Substitutions in a minibinder against a Grimontia NIPSNAP domain-containing protein

Target, a NIPSNAP domain-containing protein from Grimontia, or one domain of it: MISMHGLYELKPEQDQSEFEQAFTAYAKQLYDMGLNIGWQSFSRRPHPGYNLAPPDQEGLVAMFFEDDEQANRCWDVVSADEEPIASLHRGVNQKVTNISFFYSDVNTHNV

Starting binder, 82 residues: SIESAKELRIQFFVLVNFLENYIHIKPEDKERLGRVLEDGRLEASELIREARETGRVDEERIERLKEQVRKAGARLEELIAQ

The two are predicted to dock like this:
């Protein structure tokens, strides 16, 4: 399993709830097309030790892929910039600034 | 190859999105560079379509698009550094 994580800041006039709705609509459309296997959003909680990050990047989202092939198909579809994906992607991208992306293997360690 | 055209489309798309996200660039510079980047993305899309229809990819256009995306990326870095 592979993940893409997005660490972001909201633009000044945007709110977190509207962003999460936009990201859900975008990620769900891709999921319904077989282009991911799930997504998550994270709301930062206050903590004196575990929030040692740039203070202006308060948002985190994830999208999950079965393998590189699915992720590459997803990017091929998204970069084509065709409807309905084009509007859904713009709905997410226009709300954020100061974005970092991480493409990673997911190593699950259950007890 | 068709894979090179797909990679170029992604590169142009990423730069367009970064330009839209970055709030410290003058509107006129965003408009000019944004148009160059979107034209590059559309040209890469055309190469993909032609490859699917004809089985052939124009490698000279691929090399021109590679240079175009490099130049546009360098221009974006200049605008950010101002």
């Amino acid at each position: 399993m592979i993940s893409m994580h997005g660490l972001y800041e909201l633009k000044p006039e945007q709110d977190q709830s509207e962003f999460e709705q936009a990201f859900t609509a975008y990620a769900k459309q891709l999921y319904d097309m077989g282009l991911n296997i799930g997504w998550q959003s994270f709301s930062r909680r206050p903590h004196p030790g575990y929030n040692l990050a740039p203070p202006d990047q308060e948002g985190l989202v994830a999208m999950f892929f079965e393998d590189d092939e699915q992720a590459n198909r997803c990017w091929d579809v998204v970069s084509a910039d065709e409807e309905p994906i084009a509007s859904l992607h713009r709905g997410v991208n226009q709300k954020v600034t100061n974005i970092s992306f991480f493409y990673s293997d997911v190593n699950t360690h259950n007890v | 190859s068709i894979e090179s055209a797909k990679e170029l489309r992604i590169q142009f798309f990423v730069l367009v999105n970064f330009l839209e996200n970055y709030i410290h660039i003058k509107p006129e510079d965003k408009e000019r560079l944004g148009r160059v980047l979107e034209d590059g993305r559309l040209e890469a899309s055309e190469l993909i379509r032609e490859a699917r229809e004809t089985g052939r990819v124009d490698e000279e256009r691929i090399e021109r698009l590679k240079e175009q995306v490099r130049k546009a990326g360098a221009r974006l870095e200049e605008l950010i550094a101002q």

The site on the target runs from a helical stretch, Trp75 to Ala80, and the adjoining loop residue Asp81, past helical His89 and Asn93, to a loop bearing Val96, Thr97 and Ile99. The binder's first helix lies along it, and its second helix approaches the acidic end, around target Asp76 and Asp81. All structures and binding effects described here are computed, and none is measured.

1. Would you expect p.Lys6Asn with p.Arg41Tyr to loosen the binder's hold? Yes, the predicted hold is far looser. In the starting design, binder Lys6 rests against target Asp76, while binder Arg41 forms a salt bridge with target Asp81 and hydrogen bonds to the backbone of Ser79 and Ala80. The variant cannot be placed reliably. Losing positive charge beside an acidic patch is a plausible cause, but the substitutions cannot be judged separately.

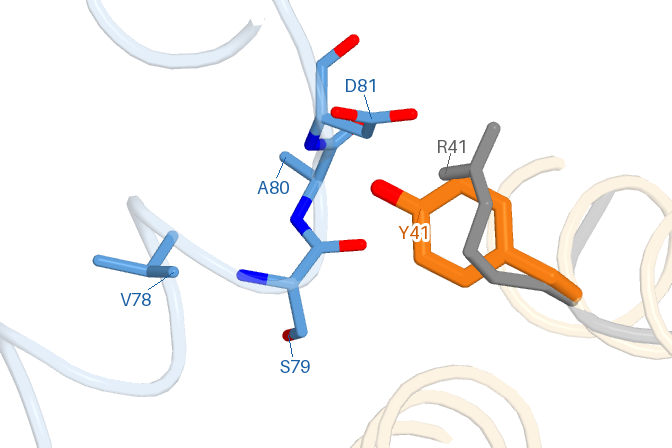
The p.Arg41Tyr variant laid onto the earlier pose, with the old side chain gray, the new one orange, and target Val78, Ser79, Ala80 and Asp81 blue. These views use one predicted model apiece and draw its polar contacts as dashes; the text follows the consensus of the predictions, so the two can differ.

2. Is p.Arg52Ala an upgrade? No, it is predicted to be more of a sidegrade, and is not kept. Arg52, on the binder's second helix, forms a salt bridge with target Asp76, whereas alanine makes no lasting contact. The bridge seems to contribute little, as is common when water competes for charged groups.

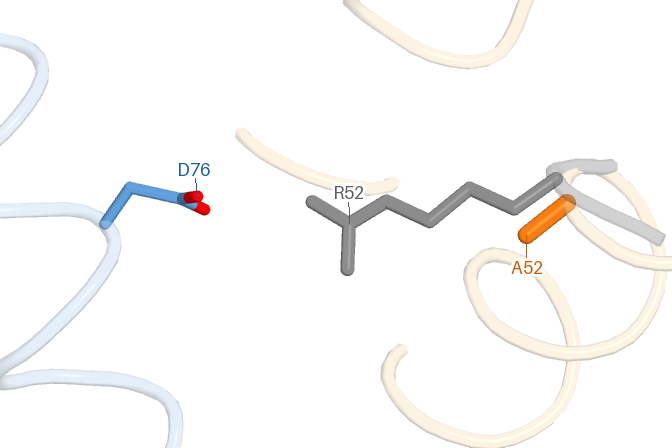
The p.Arg52Ala substitution, shown with target Asp76.

3. Should the p.Arg41Gln variant bind worse than the running best? Yes, it is expected to bind worse. Glutamine can donate hydrogen bonds, but it is shorter than binder Arg41 and has no charge to pair with target Asp81. Reach, charge or both probably matter, although the variant's position is too uncertain to show which contacts survive.

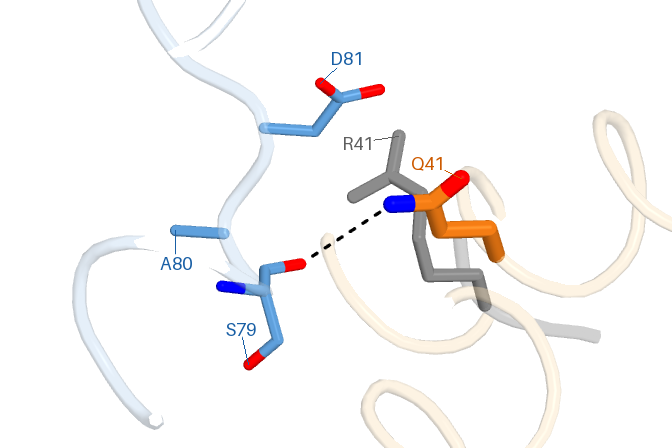
The p.Arg41Gln substitution beside target Ser79, Ala80 and Asp81.

4. Would p.Arg9Thr with p.Arg41Asn weaken the binder's grip? Yes, the computed grip weakens greatly. Arg9, on the binder's first helix, pairs with target Asp76, hydrogen bonds to its backbone and lies against Ser79 and Ala80, whose backbone is also held by binder Arg41. No dependable binding arrangement emerges, presumably because short, neutral side chains cannot replace this network.

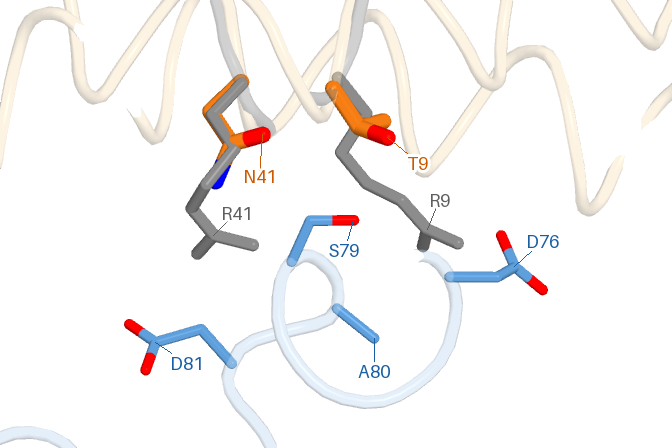
The p.Arg9Thr and p.Arg41Asn variant laid onto the earlier pose, with target Asp76, Ser79, Ala80 and Asp81.

5. Is p.Val16Arg an upgrade? Yes, it is a predicted upgrade, and the variant becomes the running best. Binder Val16 has no consistent partner, but arginine reaches from the first helix to form a salt bridge with target Asp81, the likely source of the gain. Binder Arg9 also adds a hydrogen bond to target Ser79, and binder Asn21 shifts its packing from target Ile99 to Asn93.

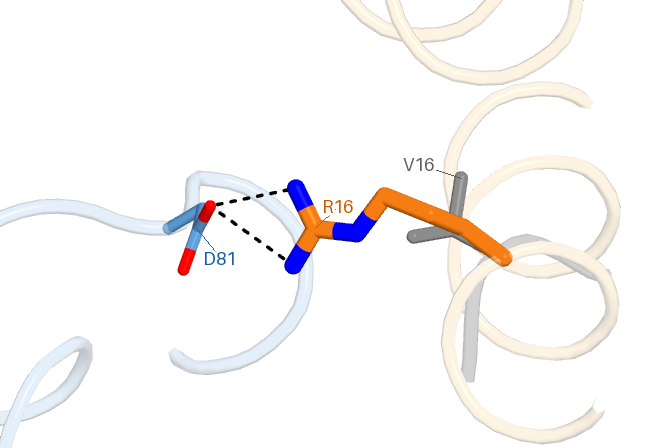
The p.Val16Arg substitution, shown with target Asp81.

6. Should p.Arg9Thr alone bind worse than the running best? Yes, far worse, by prediction. Threonine lacks the length and charge with which binder Arg9 engages target Asp76, Ser79 and Ala80, and the variant finds no convincing placement. Since binder Arg41 is intact, this trial shows that position 9 matters in its own right.

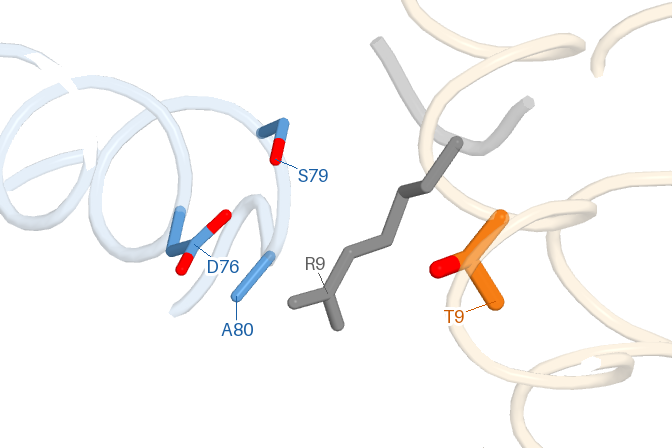
The p.Arg9Thr substitution beside target Asp76, Ser79 and Ala80.

7. Would you expect p.Arg9Leu with p.Arg52Ile to loosen the hold? Yes, the modelled hold loosens sharply. Both binder salt bridges to target Asp76 are removed, and the new contacts cannot be read with confidence. Trials 2 and 6 point to position 9 as the larger loss, though the isoleucine could have a cost of its own.

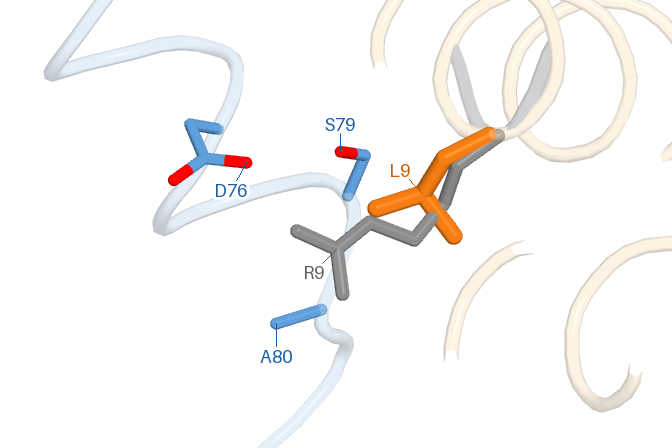
The variant carrying p.Arg9Leu laid onto the earlier pose, with target Asp76, Ser79 and Ala80.

8. Is p.Arg9Leu with p.Asn17Asp an upgrade? No, it is a large predicted downgrade, with no trustworthy model of the complex. Leucine suits a helix but cannot make the polar contacts of binder Arg9. Binder Asn17, which lies against target Asn93, meanwhile becomes negatively charged. Losing the arginine could account for the result, so the aspartate's effect remains unknown.

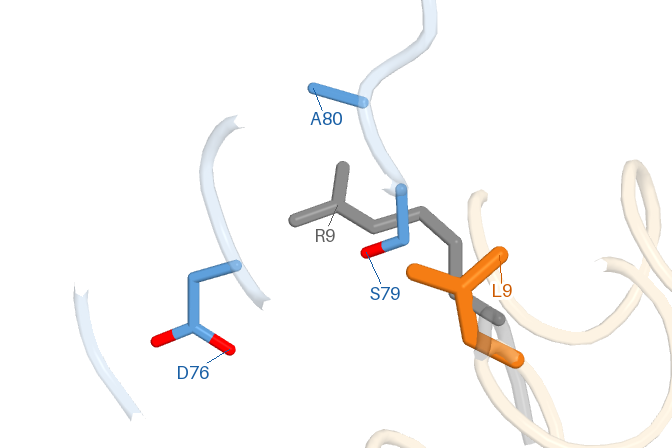
The p.Arg9Leu substitution beside target Asp76, Ser79 and Ala80.

9. Should the variant with p.Asn17Thr and p.Tyr22Gln bind worse than the running best? No, it is expected to bind far better, and both substitutions are carried forward. Where binder Asn17 only leans on target Asn93, Thr17 sits against target His89 and has a backbone hydrogen bond to Asn93. Binder loop residue 22 just grazes target Thr97 before and after. Binder Phe18 gains packing with target Ile99, and binder Asn21 with Thr97 and Ile99, although Asn21 gives up some contact with Asn93 and binder Arg9 loses its hydrogen bond to target Ser79. A closer fit along the target loop may explain the gain, but neither substitution can be credited alone.

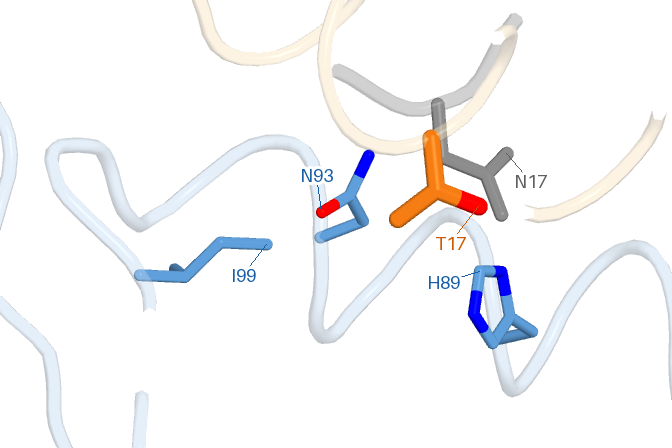
The p.Asn17Thr substitution, shown with target His89, Asn93 and Ile99.

10. Would p.Arg9Pro with p.Arg41Lys slacken the binder's hold? Yes, the predicted hold is much weaker. Binder Pro9 makes no stable target contact, and proline tends to disrupt helices. Binder Lys41 still touches target Asp81 but, despite its charge, forms neither the salt bridge nor the hydrogen bonds to the Ser79 and Ala80 backbone. Packing also thins further along the first helix. Either substitution could contribute.

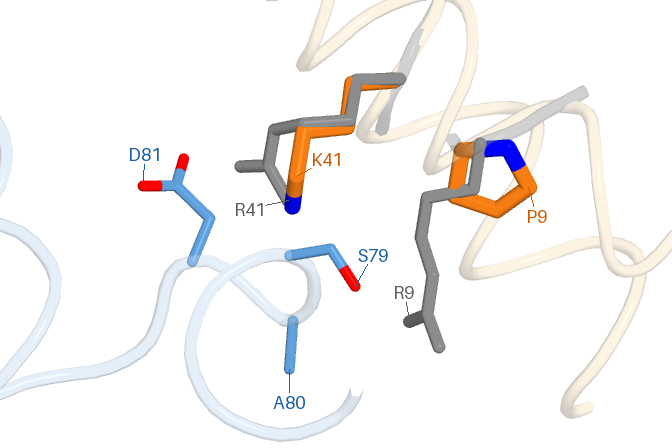
The p.Arg9Pro and p.Arg41Lys substitutions, with the old binder laid onto the new pose beside target Ser79, Ala80 and Asp81.

11. Is p.Phe13Leu with p.Arg52Ile an upgrade? No, it computes as a large downgrade. Binder Phe13 nestles among target Trp75, Val78, Ser79, Asp81 and His89, and the smaller leucine no longer reaches Trp75 or Asp81. Binder Ile52 leaves target Asp76 untouched, and binder Thr17 loses its His89 contact and backbone hydrogen bond. Given trial 2, the missing aromatic ring is the likelier cause, though it is not isolated here.

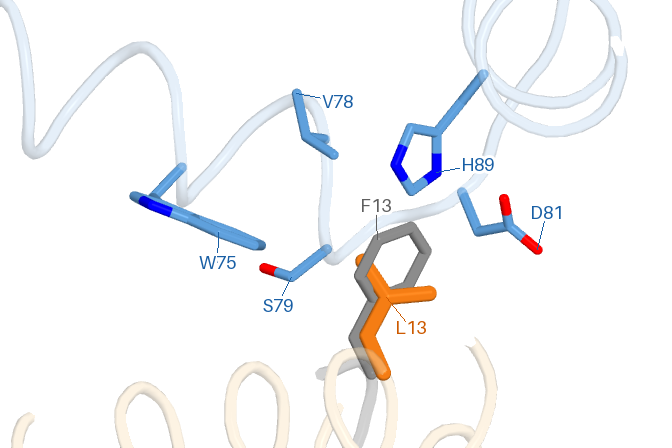
The p.Phe13Leu substitution among target Trp75, Val78, Ser79, Asp81 and His89.

12. Should the p.Arg9Lys variant bind worse than the running best? Yes, it is predicted to bind far worse, and its position on the target is uncertain. Lysine keeps the positive charge, so charge alone appears insufficient. Arginine's flat guanidinium group donates hydrogen bonds in several directions, which probably lets it hold both the side chain and backbone of target Asp76.

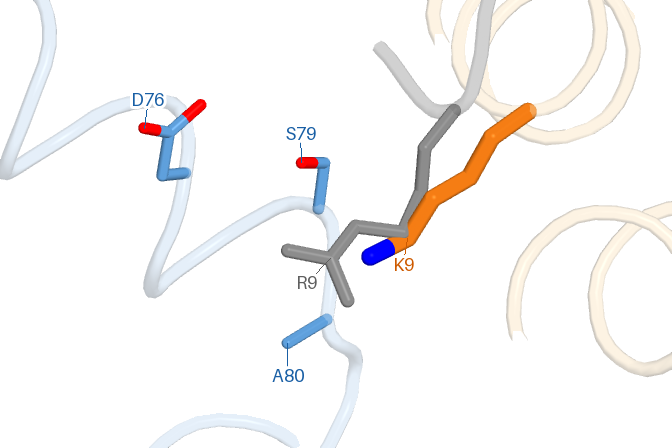
The p.Arg9Lys substitution beside target Asp76, Ser79 and Ala80.

13. Would you expect p.Phe13Tyr to loosen the hold? Yes, the modelled hold loosens. Binder Tyr13 keeps all of phenylalanine's neighbours and even adds a hydrogen bond to target His89, so its own contacts do not explain the result. Elsewhere, binder Asn21 gains hydrogen bonds, while binder Thr17 and Phe18 part from target His89 and Ile99, respectively. Accommodating the hydroxyl may cost more than its bond returns.

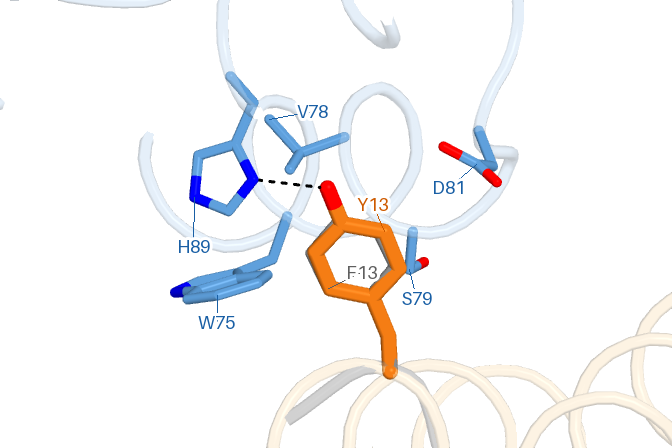
The p.Phe13Tyr substitution among target Trp75, Val78, Ser79, Asp81 and His89.

14. Is p.Lys6Glu with p.Ile10Val an upgrade? No, the prediction is a downgrade. Binder Glu6 puts a negative charge near target Asp76, where lysine rested. Binder Val10 still meets target Trp75, but with one carbon fewer than isoleucine. Repulsion and reduced hydrophobic packing are both plausible, and this trial cannot separate them.

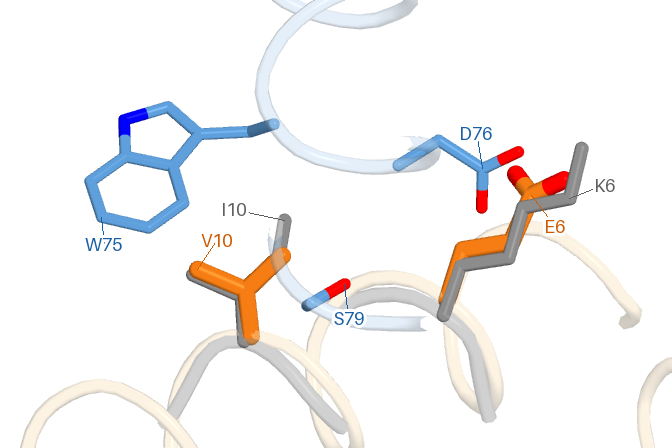
The p.Lys6Glu and p.Ile10Val substitutions beside target Trp75, Asp76 and Ser79.

15. Should the p.Phe18Ile variant bind worse than the running best? No, it is expected to bind better, and takes over as the running best. Both binder side chains contact target Ile99, but the more compact isoleucine may let the helix settle better. Consistent with that, binder Thr17 and Asn21 gain packing against target Asn93 and binder Arg9 regains its hydrogen bond to target Ser79, although Asn21 leaves Ile99.

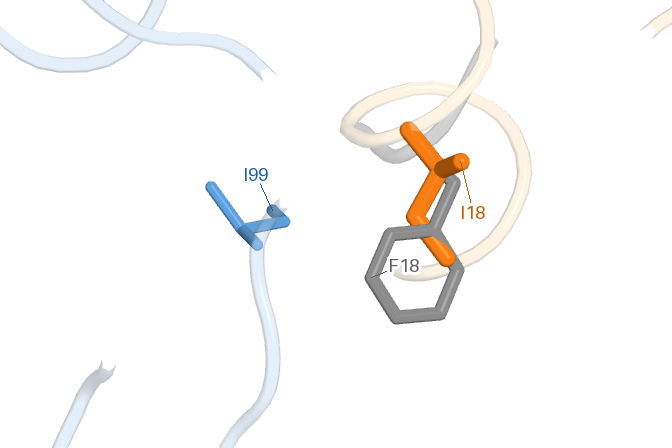
The p.Phe18Ile substitution, shown with target Ile99.

16. Would p.Lys6Arg with p.Asn21Phe loosen the binder's grip? Yes, the predicted grip is far looser, even though binder Arg6 gains a salt bridge with target Asp76. Binder Asn21 has a hydrogen bond to target Asn93 and a backbone hydrogen bond to Thr97. Phe21 lies against target Asn93, Val96 and Ile99 with neither bond, and binder Arg9 and Thr17 lose contacts too. A bulky ring in a polar position is the likely problem, although the arginine cannot be cleared.

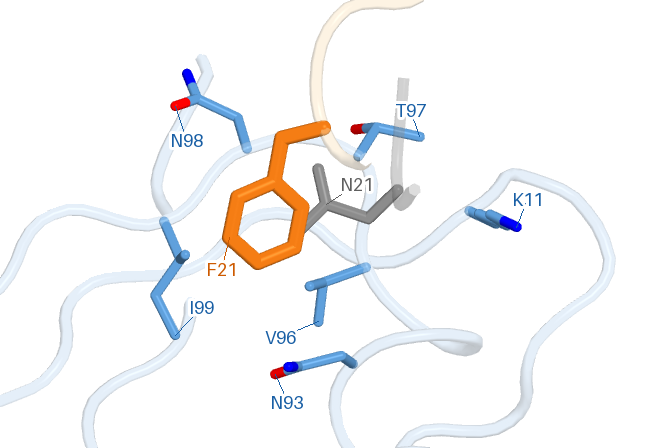
The p.Asn21Phe substitution, shown with target Lys11, Asn93 and Val96 to Ile99.

17. Is p.Asn21Ser an upgrade? No, it is a computed downgrade. Binder Ser21 keeps the backbone hydrogen bond to target Thr97 and touches Ile99, but loses the hydrogen bond to Asn93 and asparagine's packing. Binder Arg9, Thr17 and Arg52 also shed contacts. Serine is polar but seems too short to span this part of the site.

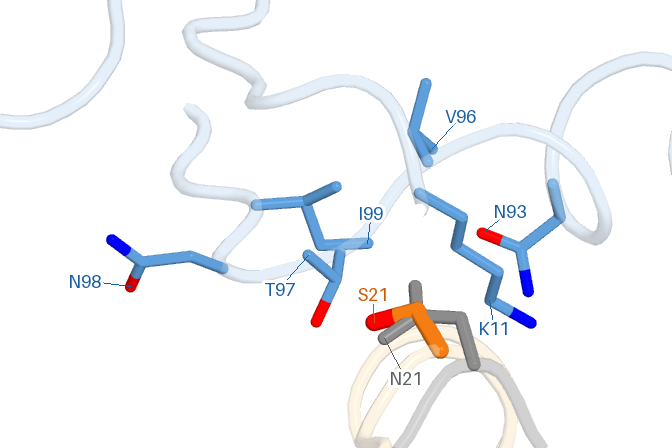
The p.Asn21Ser substitution, shown with target Lys11, Asn93 and Val96 to Ile99.

18. Should p.Lys6Glu alone bind worse than the running best? No, predicted binding is about the same, and binder Lys6 stays. Glutamate again sits near target Asp76, yet the like charges appear to cost little, perhaps because water screens them. This suggests that p.Ile10Val drives the loss in trial 14, although the backgrounds differ at binder position 18.

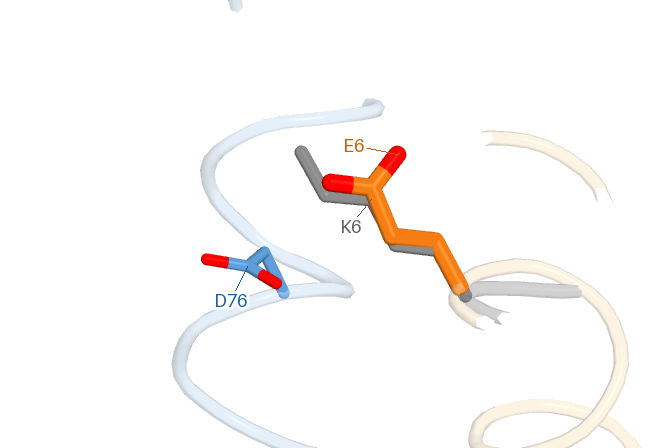
The p.Lys6Glu substitution, shown with target Asp76.

The overall best design carries p.Val16Arg, p.Asn17Thr, p.Phe18Ile and p.Tyr22Gln. It is predicted to bind far better than the start, and its interface is modelled with confidence.

Final binder: SIESAKELRIQFFVLRTILENQIHIKPEDKERLGRVLEDGRLEASELIREARETGRVDEERIERLKEQVRKAGARLEELIAQ

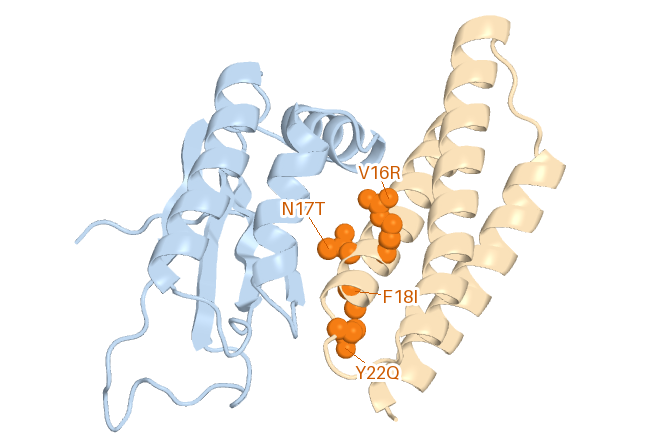
The whole final complex, with the target pale blue, the binder pale orange and the side chains that differ from the start as orange spheres.

At the target's acidic end, the predictions favor arginine at binder positions 9 and 41, where it engages both an aspartate and the target backbone, and at position 16, facing target Asp81. In the middle, they favor binder Phe13 between target Trp75 and His89, with hydrophobic Ile10 and Val14 of the binder also covering Trp75, though Val14 is untested. Toward the target loop, they favor binder Ile18 against target Ile99, binder Asn21 linking target Asn93 and Thr97, and binder Thr17 by target His89, the last supported only together with binder Gln22.

Binder positions 6 and 52 appear more forgiving, so a nearby charge need not be an important one. The predictions argue against replacing binder Arg9, even with lysine, neutralizing Arg41, shrinking Phe13 or adding a hydroxyl to it, putting a very small or bulky side chain at position 21, and probably trimming Ile10.